The target was a virulence factor domain-containing protein from Kouleothrix.

Target sequence: MASYQIMYWADIPVQVRAKGAGGRAKALLPERFQEAVDLAAMSVGWIGSDEYTNAYHWGSEQERDGTAQEVVDAVVAEIEAQHPRVDWRATVNTIRAATETGG

Starting nanobody (VHH), numbered sequentially along the chain: QVKLEESGGGLVQAGGSLRLSCAASGRTSGVVLMGWFRQTPGKERELVAAISVSDDTPHYADSVKGRFTISRDNAKSTVYLQMNSLKPEDTAVYYCAALDKPRQAGYWGPGTQVTVSS

The two are predicted to dock like this:
Amino acid sequence: MASYQIMYWADIPVQVRAKGAGGRAKALLPERFQEAVDLAAMSVGWIGSDEYTNAYHWGSEQERDGTAQEVVDAVVAEIEAQHPRVDWRATVNTIRAATETGG
Amino acid sequence: QVKLEESGGGLVQAGGSLRLSCAASGRTSGVVLMGWFRQTPGKERELVAAISVSDDTPHYADSVKGRFTISRDNAKSTVYLQMNSLKPEDTAVYYCAALDKPRQAGYWGPGTQVTVSS
């Protein structure tokens, strides 16, 4: 049994960490996820700003059978399978909708 | 510092073609993405196309897919945008952009006007 969290930039996953049986583990998602973050951030004009940095956050803790490393590997594989492409344009639309009323 | 210079903009009739070039100079070893944004008056700057420096993977806005092609000359840190089948709605100032490895530094060129007449 291990608990894990997914790190997101806005709604794009970028990293997984776990703790429990076997200690602690973490892994980055494949590079295409960070590239998606970069494309979204450039599109909304957040590169070099507090908004870019503040968009990183850890999701809720979840539990899963296995060692910390086994859980990280399994969760990364599931996220990859769920995202054959990373839909960064949807993320941009969500960001713009959220900032439209504050502007 | 990364310095970007665009060229190739101008006036063209609908259905025509233009090729934009963007030369990057200075400390370019940390650049991981290069691309093109465009802006019309009163609107937000929008991504047109981008290319990954590591593997030349291209990314396109839906409005330009099939008409525009982004490419890169690895030896010269130069990015090209081949714009075919141009439409009046493609009229905008086109900005070259680069993302430095720290991911906190975005660089922009001064922009080049593209005007597509009907």

All structures and binding effects described here were predicted by computation, and none was measured in a laboratory.

Step 1 introduced p.Gly106Asn into the binder's CDR3, where the glycine only grazed target Ile47. The mutant was predicted to bind more tightly and became the current lead. Asn106 rested against Ile47, so the gain probably came from filling space that glycine had left empty. Binder Asp55 also came near the like-charged target Glu31.

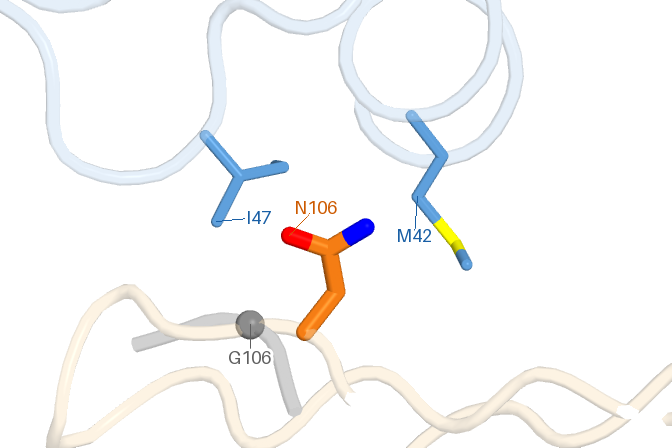
Close-up of p.Gly106Asn, with the old residue in gray, the new side chain in orange, and target Met42 and Ile47 in blue. The close-ups each come from a single predicted structure, whose polar contacts are dashed; the discussion ignores those that don't recur across predictions.

Step 2 made p.Leu33Tyr in CDR1, replacing a leucine that lay against target Asp38 and Leu39. Predicted binding was greatly reduced, and the mutation was dropped. Tyr33 kept those contacts and reached target Glu35, but binder Ser52 lost its hydrogen bond to that glutamate. The bulky ring may have disturbed this pairing, at a cost that outweighed the separation of binder Asp55 from target Glu31 and Glu35.

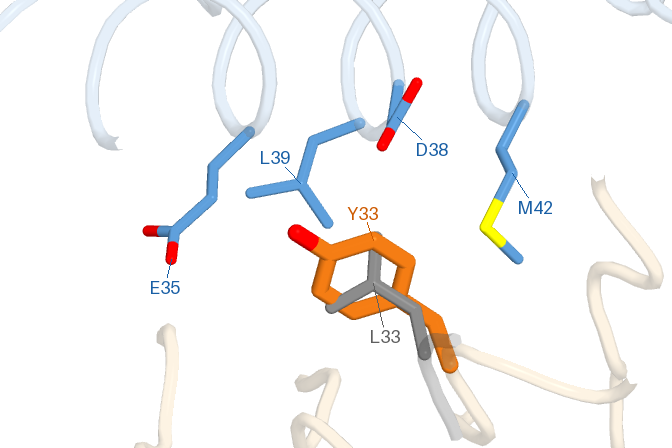
Close-up of p.Leu33Tyr with target Glu35, Asp38, Leu39 and Met42.

Step 3 tested p.Gln104Asn in CDR3, at a residue whose backbone hydrogen-bonded to that of target Gly48. Predicted binding was essentially unchanged, so Gln104 stayed. Asn104 preserved the link and added a side-chain hydrogen bond to the Gly48 backbone, which perhaps did little more than replace a bond to water.

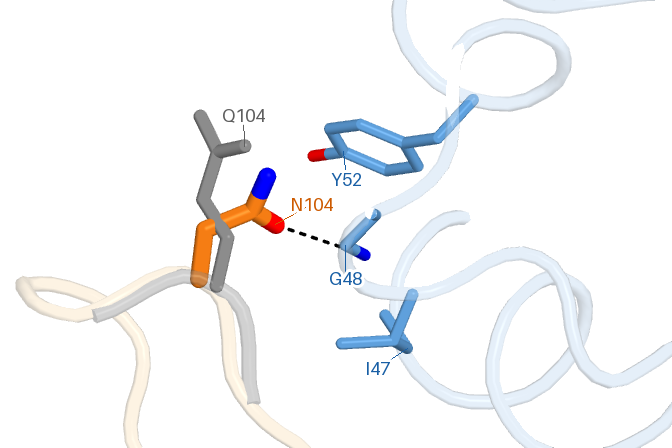
The p.Gln104Asn site beside target Ile47, Gly48 and Tyr52.

Step 4 brought in p.Lys101His. This CDR3 lysine touched target Gln34 and formed a salt bridge with target Asp38. The mutation was predicted to weaken binding and was not kept. His101 hydrogen-bonded to target Asp38 and Tyr52, but a shorter, mostly neutral side chain apparently could not make up for the lost charge pair.

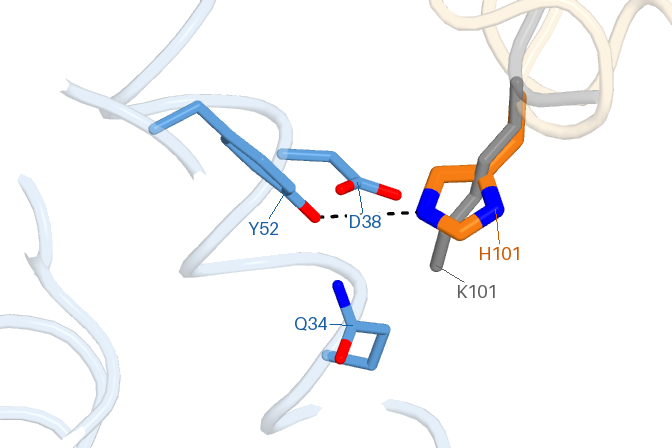
View of p.Lys101His with target Gln34, Asp38 and Tyr52.

Step 5 applied p.Leu99Phe to a CDR3 leucine nestled against target Asp38, Met42 and Ile47. The variant was inferior by the score, and Leu99 remained. Phe99 touched the same residues and binder Leu33 gained contacts, but framework residues Glu44 and Arg45 lost their hold on target Arg96. The larger ring may have shifted how the nanobody sat.

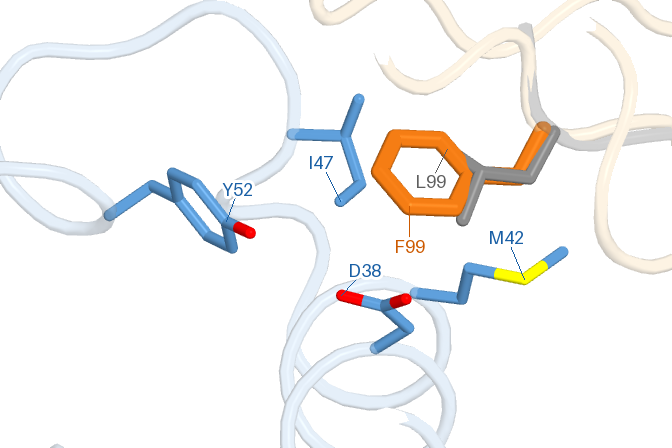
Close-up of p.Leu99Phe with target Asp38, Met42, Ile47 and Tyr52.

Step 6 tried p.Leu33Phe at the CDR1 leucine that contacted target Asp38 and Leu39. This variant was predicted to bind more weakly and was set aside. Like tyrosine, Phe33 reached target Glu35 while the hydrogen bond from binder Ser52 disappeared. The shared loss suggested that the aromatic ring itself crowded this spot, even without a hydroxyl.

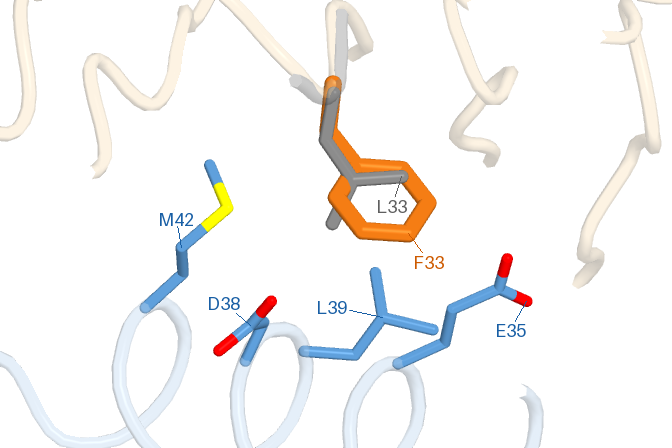
The p.Leu33Phe site with target Glu35, Asp38, Leu39 and Met42.

Step 7 made p.Ala98Lys in CDR3, where the alanine had only marginal contact with target Met42. Predicted binding stayed about the same, and the current lead was retained. Lys98 found no stable partner on the target and probably pointed away from it, although binder Leu33 picked up contact with Met42.

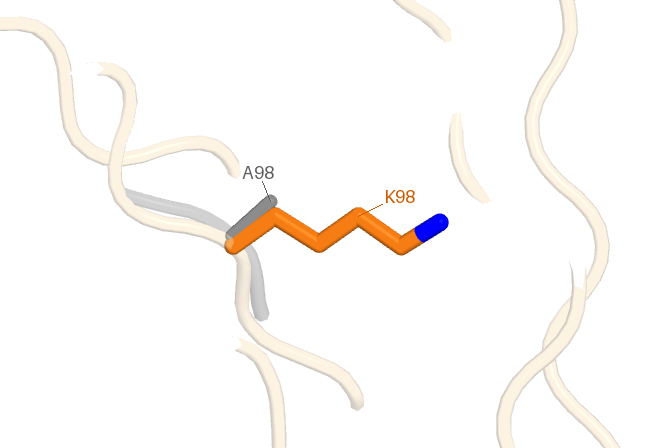
Close-up of p.Ala98Lys, with no target residue near enough to be drawn.

Step 8 placed p.Leu99Arg where the leucine met target Asp38, Met42 and Ile47. The mutation was predicted to diminish binding sharply and was discarded. Arg99 formed a salt bridge with Asp38 and touched target Met42 and Tyr52, but neither it nor binder Asn106 still contacted Ile47. The backbone bond between binder Gln104 and target Gly48 also vanished. The new contacts seemed a poor exchange for the grip on this target loop.

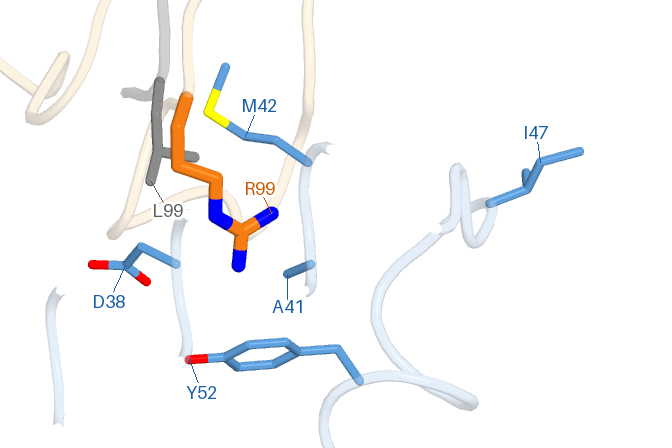
View of p.Leu99Arg with target Asp38, Ala41, Met42, Ile47 and Tyr52.

Step 9 introduced p.Ala97Arg at the base of CDR3, where the alanine just brushed target Met42. The variant was far inferior by the score and was not pursued. It could not be placed reliably on the target, so contacts offered no explanation. A long, charged side chain may simply have lacked room.

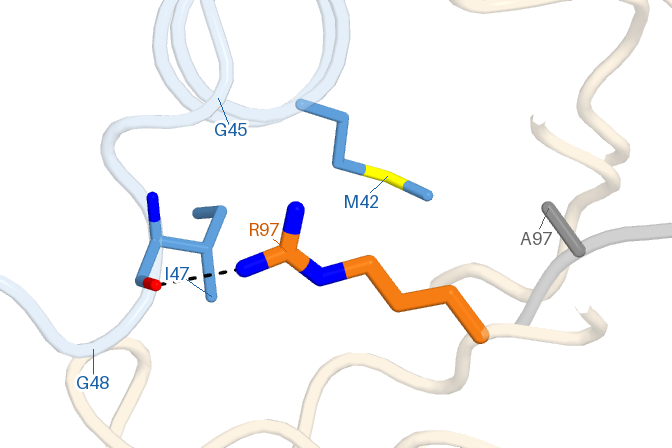
The p.Ala97Arg site with target Met42, Gly45, Ile47 and Gly48.

Step 10 tested p.His59Trp in CDR2. The histidine hydrogen-bonded to target Glu35 and leaned on target Leu39. The mutant was predicted to bind much more weakly, and His59 was kept. No dependable model of the complex emerged, though tryptophan was plausibly too large to reproduce the histidine's fit.

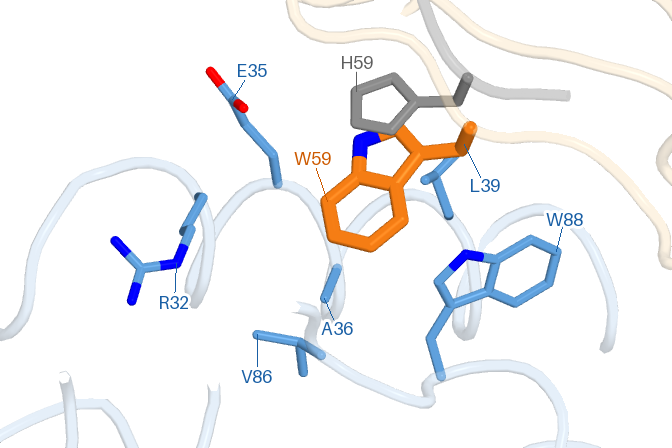
Close-up of p.His59Trp with target residues including Glu35, Leu39 and Trp88.

Step 11 made p.Leu99Trp, again replacing the leucine that lay on target Asp38, Met42 and Ile47. Predicted binding was severely reduced, and the current lead stood. The binding geometry was too uncertain to interpret. Together with the phenylalanine and arginine results, this suggested that the site had little room for anything larger than leucine.

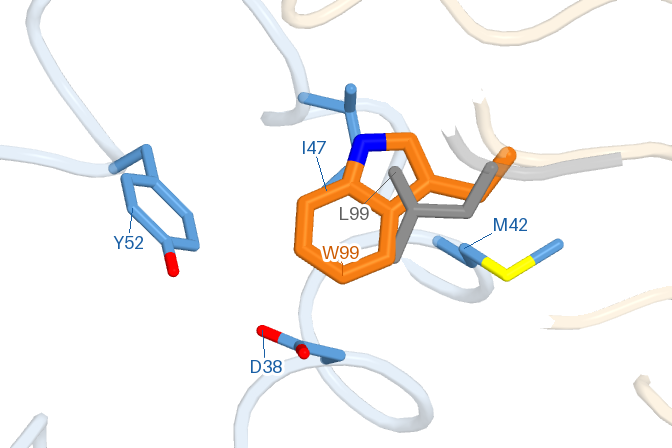
View of p.Leu99Trp with target Asp38, Met42, Ile47 and Tyr52.

Step 12 applied p.Ala98Leu to the CDR3 alanine that scarcely reached target Met42. Predicted binding was roughly unchanged, and the mutation was left out. Leu98 hardly touched Met42 either. Elsewhere, binder Leu33, Leu47 and His59 gained packing, while the salt bridge of binder Lys101 and the backbone bond of Gln104 were lost. These shifts may have cancelled out.

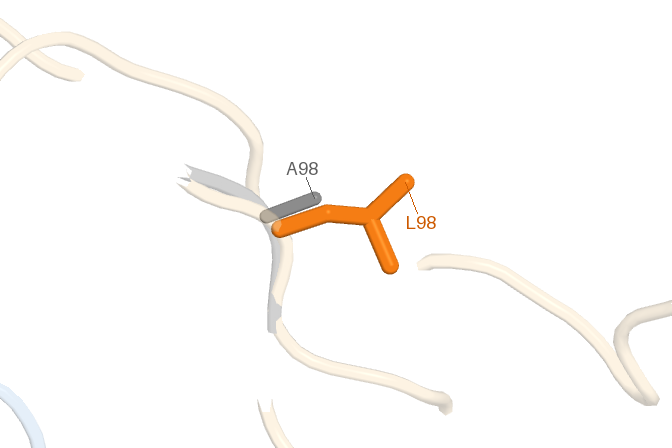
The p.Ala98Leu site, with no target residue close enough to show.

Step 13 tried p.Lys101Arg at the CDR3 lysine that touched target Gln34 and paired with target Asp38. The mutation was predicted to strengthen binding and joined p.Gly106Asn in the current lead. Arg101 kept the Gln34 contact and formed salt bridges with target Glu31 as well as Asp38, probably because its broad guanidinium group could span these acids. In addition, binder Asp55 no longer sat near Glu31, and binder Leu47 met target Leu39.

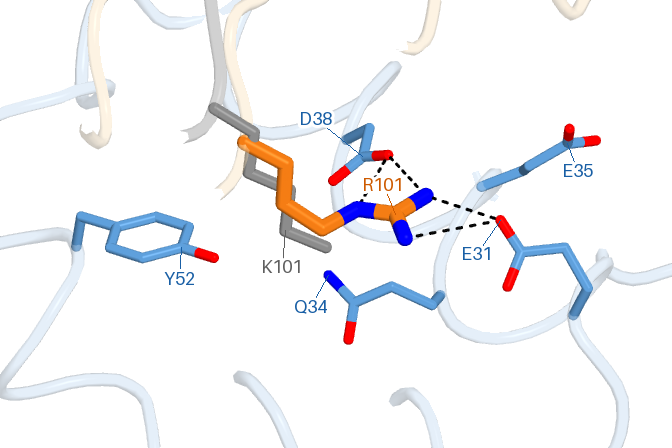
Close-up of p.Lys101Arg with target Glu31, Gln34, Glu35, Asp38 and Tyr52.

Step 14 repeated p.Gln104Asn in the new background, where the glutamine touched target Tyr52 and shared a backbone hydrogen bond with target Gly48. Predicted binding was again about the same, and Gln104 stayed. Asn104 held those contacts, and its extra hydrogen bond to the Gly48 backbone brought no evident benefit.

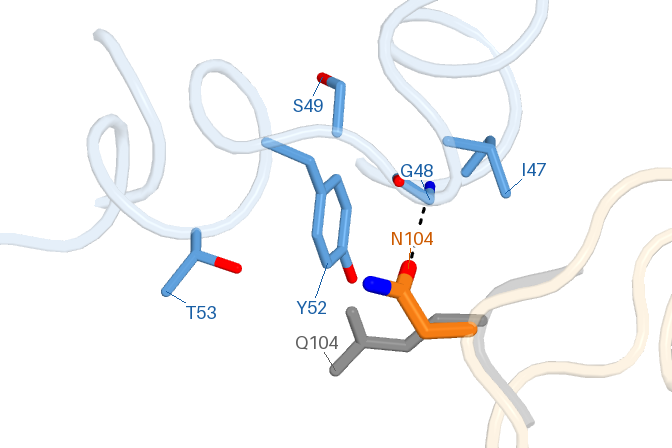
View of p.Gln104Asn with target Ile47, Gly48, Ser49, Tyr52 and Thr53.

Step 15 made p.Asn106Leu at the CDR3 asparagine resting on target Ile47. The mutation was predicted to boost binding and was carried forward with Arg101. Leu106 settled against target Met42 instead, a nonpolar pairing that likely suited this patch better than an amide did. Framework changes may also have mattered. Binder Asp62 gained a salt bridge with target Arg89, although binder Lys65 drew near the same positive charge. Binder Glu44 left both target Arg96 and the like-charged Glu100, and binder Phe37 lost touch with target Ser43.

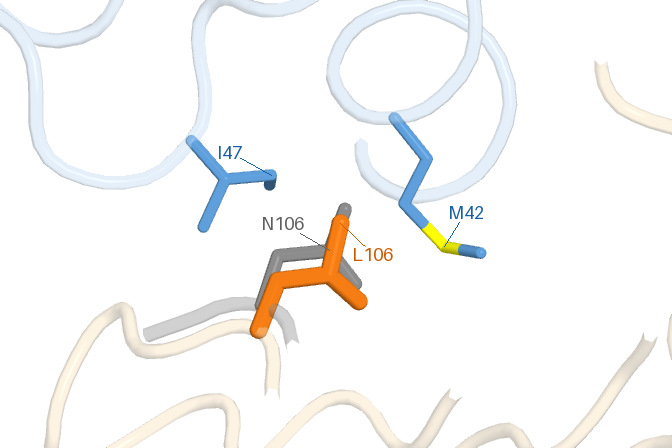
The p.Asn106Leu site with target Met42 and Ile47.

Step 16 tested p.Gln104Leu, at a glutamine whose only steady contact in the current lead was target Tyr52. The variant was about level by the score and was not adopted. Leu104 also lay against Tyr52, and binder Leu33 gained contact with target Met42. The tyrosine seemed to accept a polar or nonpolar neighbor equally well.

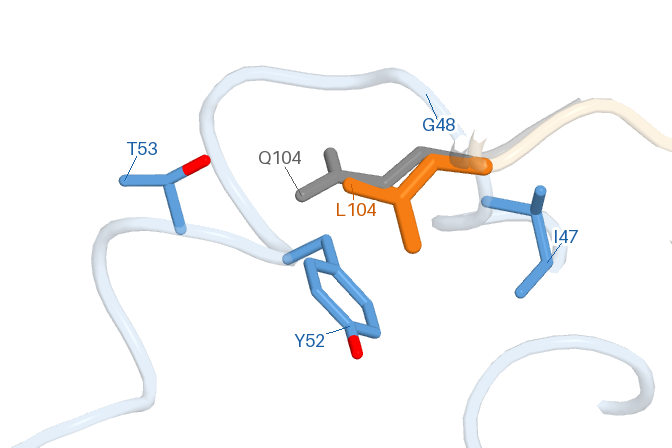
Close-up of p.Gln104Leu with target Ile47, Gly48, Tyr52 and Thr53.

Step 17 introduced p.Ala105Arg at a CDR3 alanine in glancing contact with target Ile47. Predicted binding was effectively unchanged, so Ala105 remained. Arg105 likewise only skimmed Ile47, and its charged end probably faced solvent.

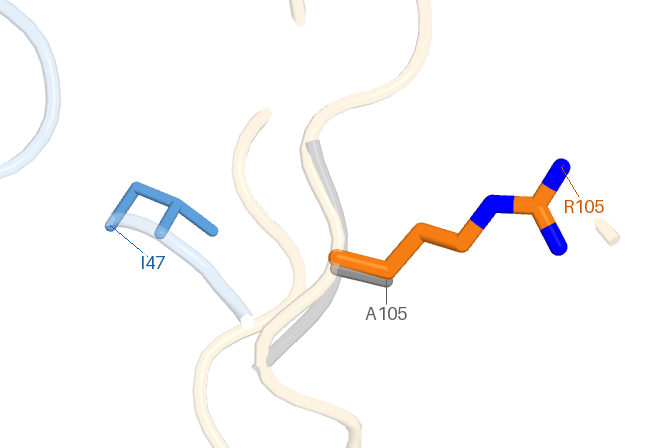
View of p.Ala105Arg with target Ile47.

The best design overall came from step 15 and differed from the start by p.Lys101Arg and p.Gly106Leu. It was predicted to bind far more tightly than the starting nanobody, and its interface was modelled with confidence.

Final sequence: QVKLEESGGGLVQAGGSLRLSCAASGRTSGVVLMGWFRQTPGKERELVAAISVSDDTPHYADSVKGRFTISRDNAKSTVYLQMNSLKPEDTAVYYCAALDRPRQALYWGPGTQVTVSS

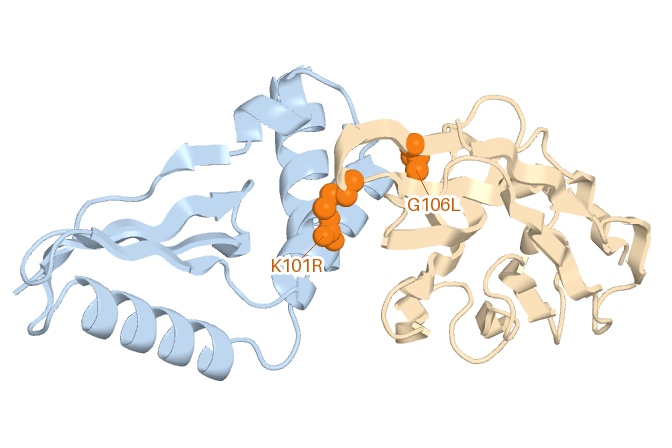
The whole final complex, with the target in pale blue, the binder in pale orange, and the side chains changed by p.Lys101Arg and p.Gly106Leu as orange spheres.

Taken together, the predictions favored a binder that matched both the acidic residues along the target's helix and the nonpolar patch around target Met42 and Ile47. On the acidic side, they preferred a long, positive side chain at binder position 101, where arginine reached target Glu31 and Asp38, while binder Ser52 and His59 supplied hydrogen bonds to target Glu35. For packing, leucine was the best residue tried at binder position 33 against target Leu39, at 99 against Met42 and Ile47, and at 106 against Met42. The framework also took part, with Phe37 on target Met42, Leu47 on target Trp88, and the Tyr60 backbone and Asp62 engaging target Arg89, though these positions were never varied.

The substitutions tried at binder positions 98, 104 and 105 made little predicted difference. The predictions disfavored aromatic rings at 33, residues larger than leucine at 99, tryptophan at 59, arginine at 97 and histidine at 101. They favored added charge or nonpolar surface where it reached a matching partner and left the neighboring packing and the hydrogen bonds to target Glu35 largely intact.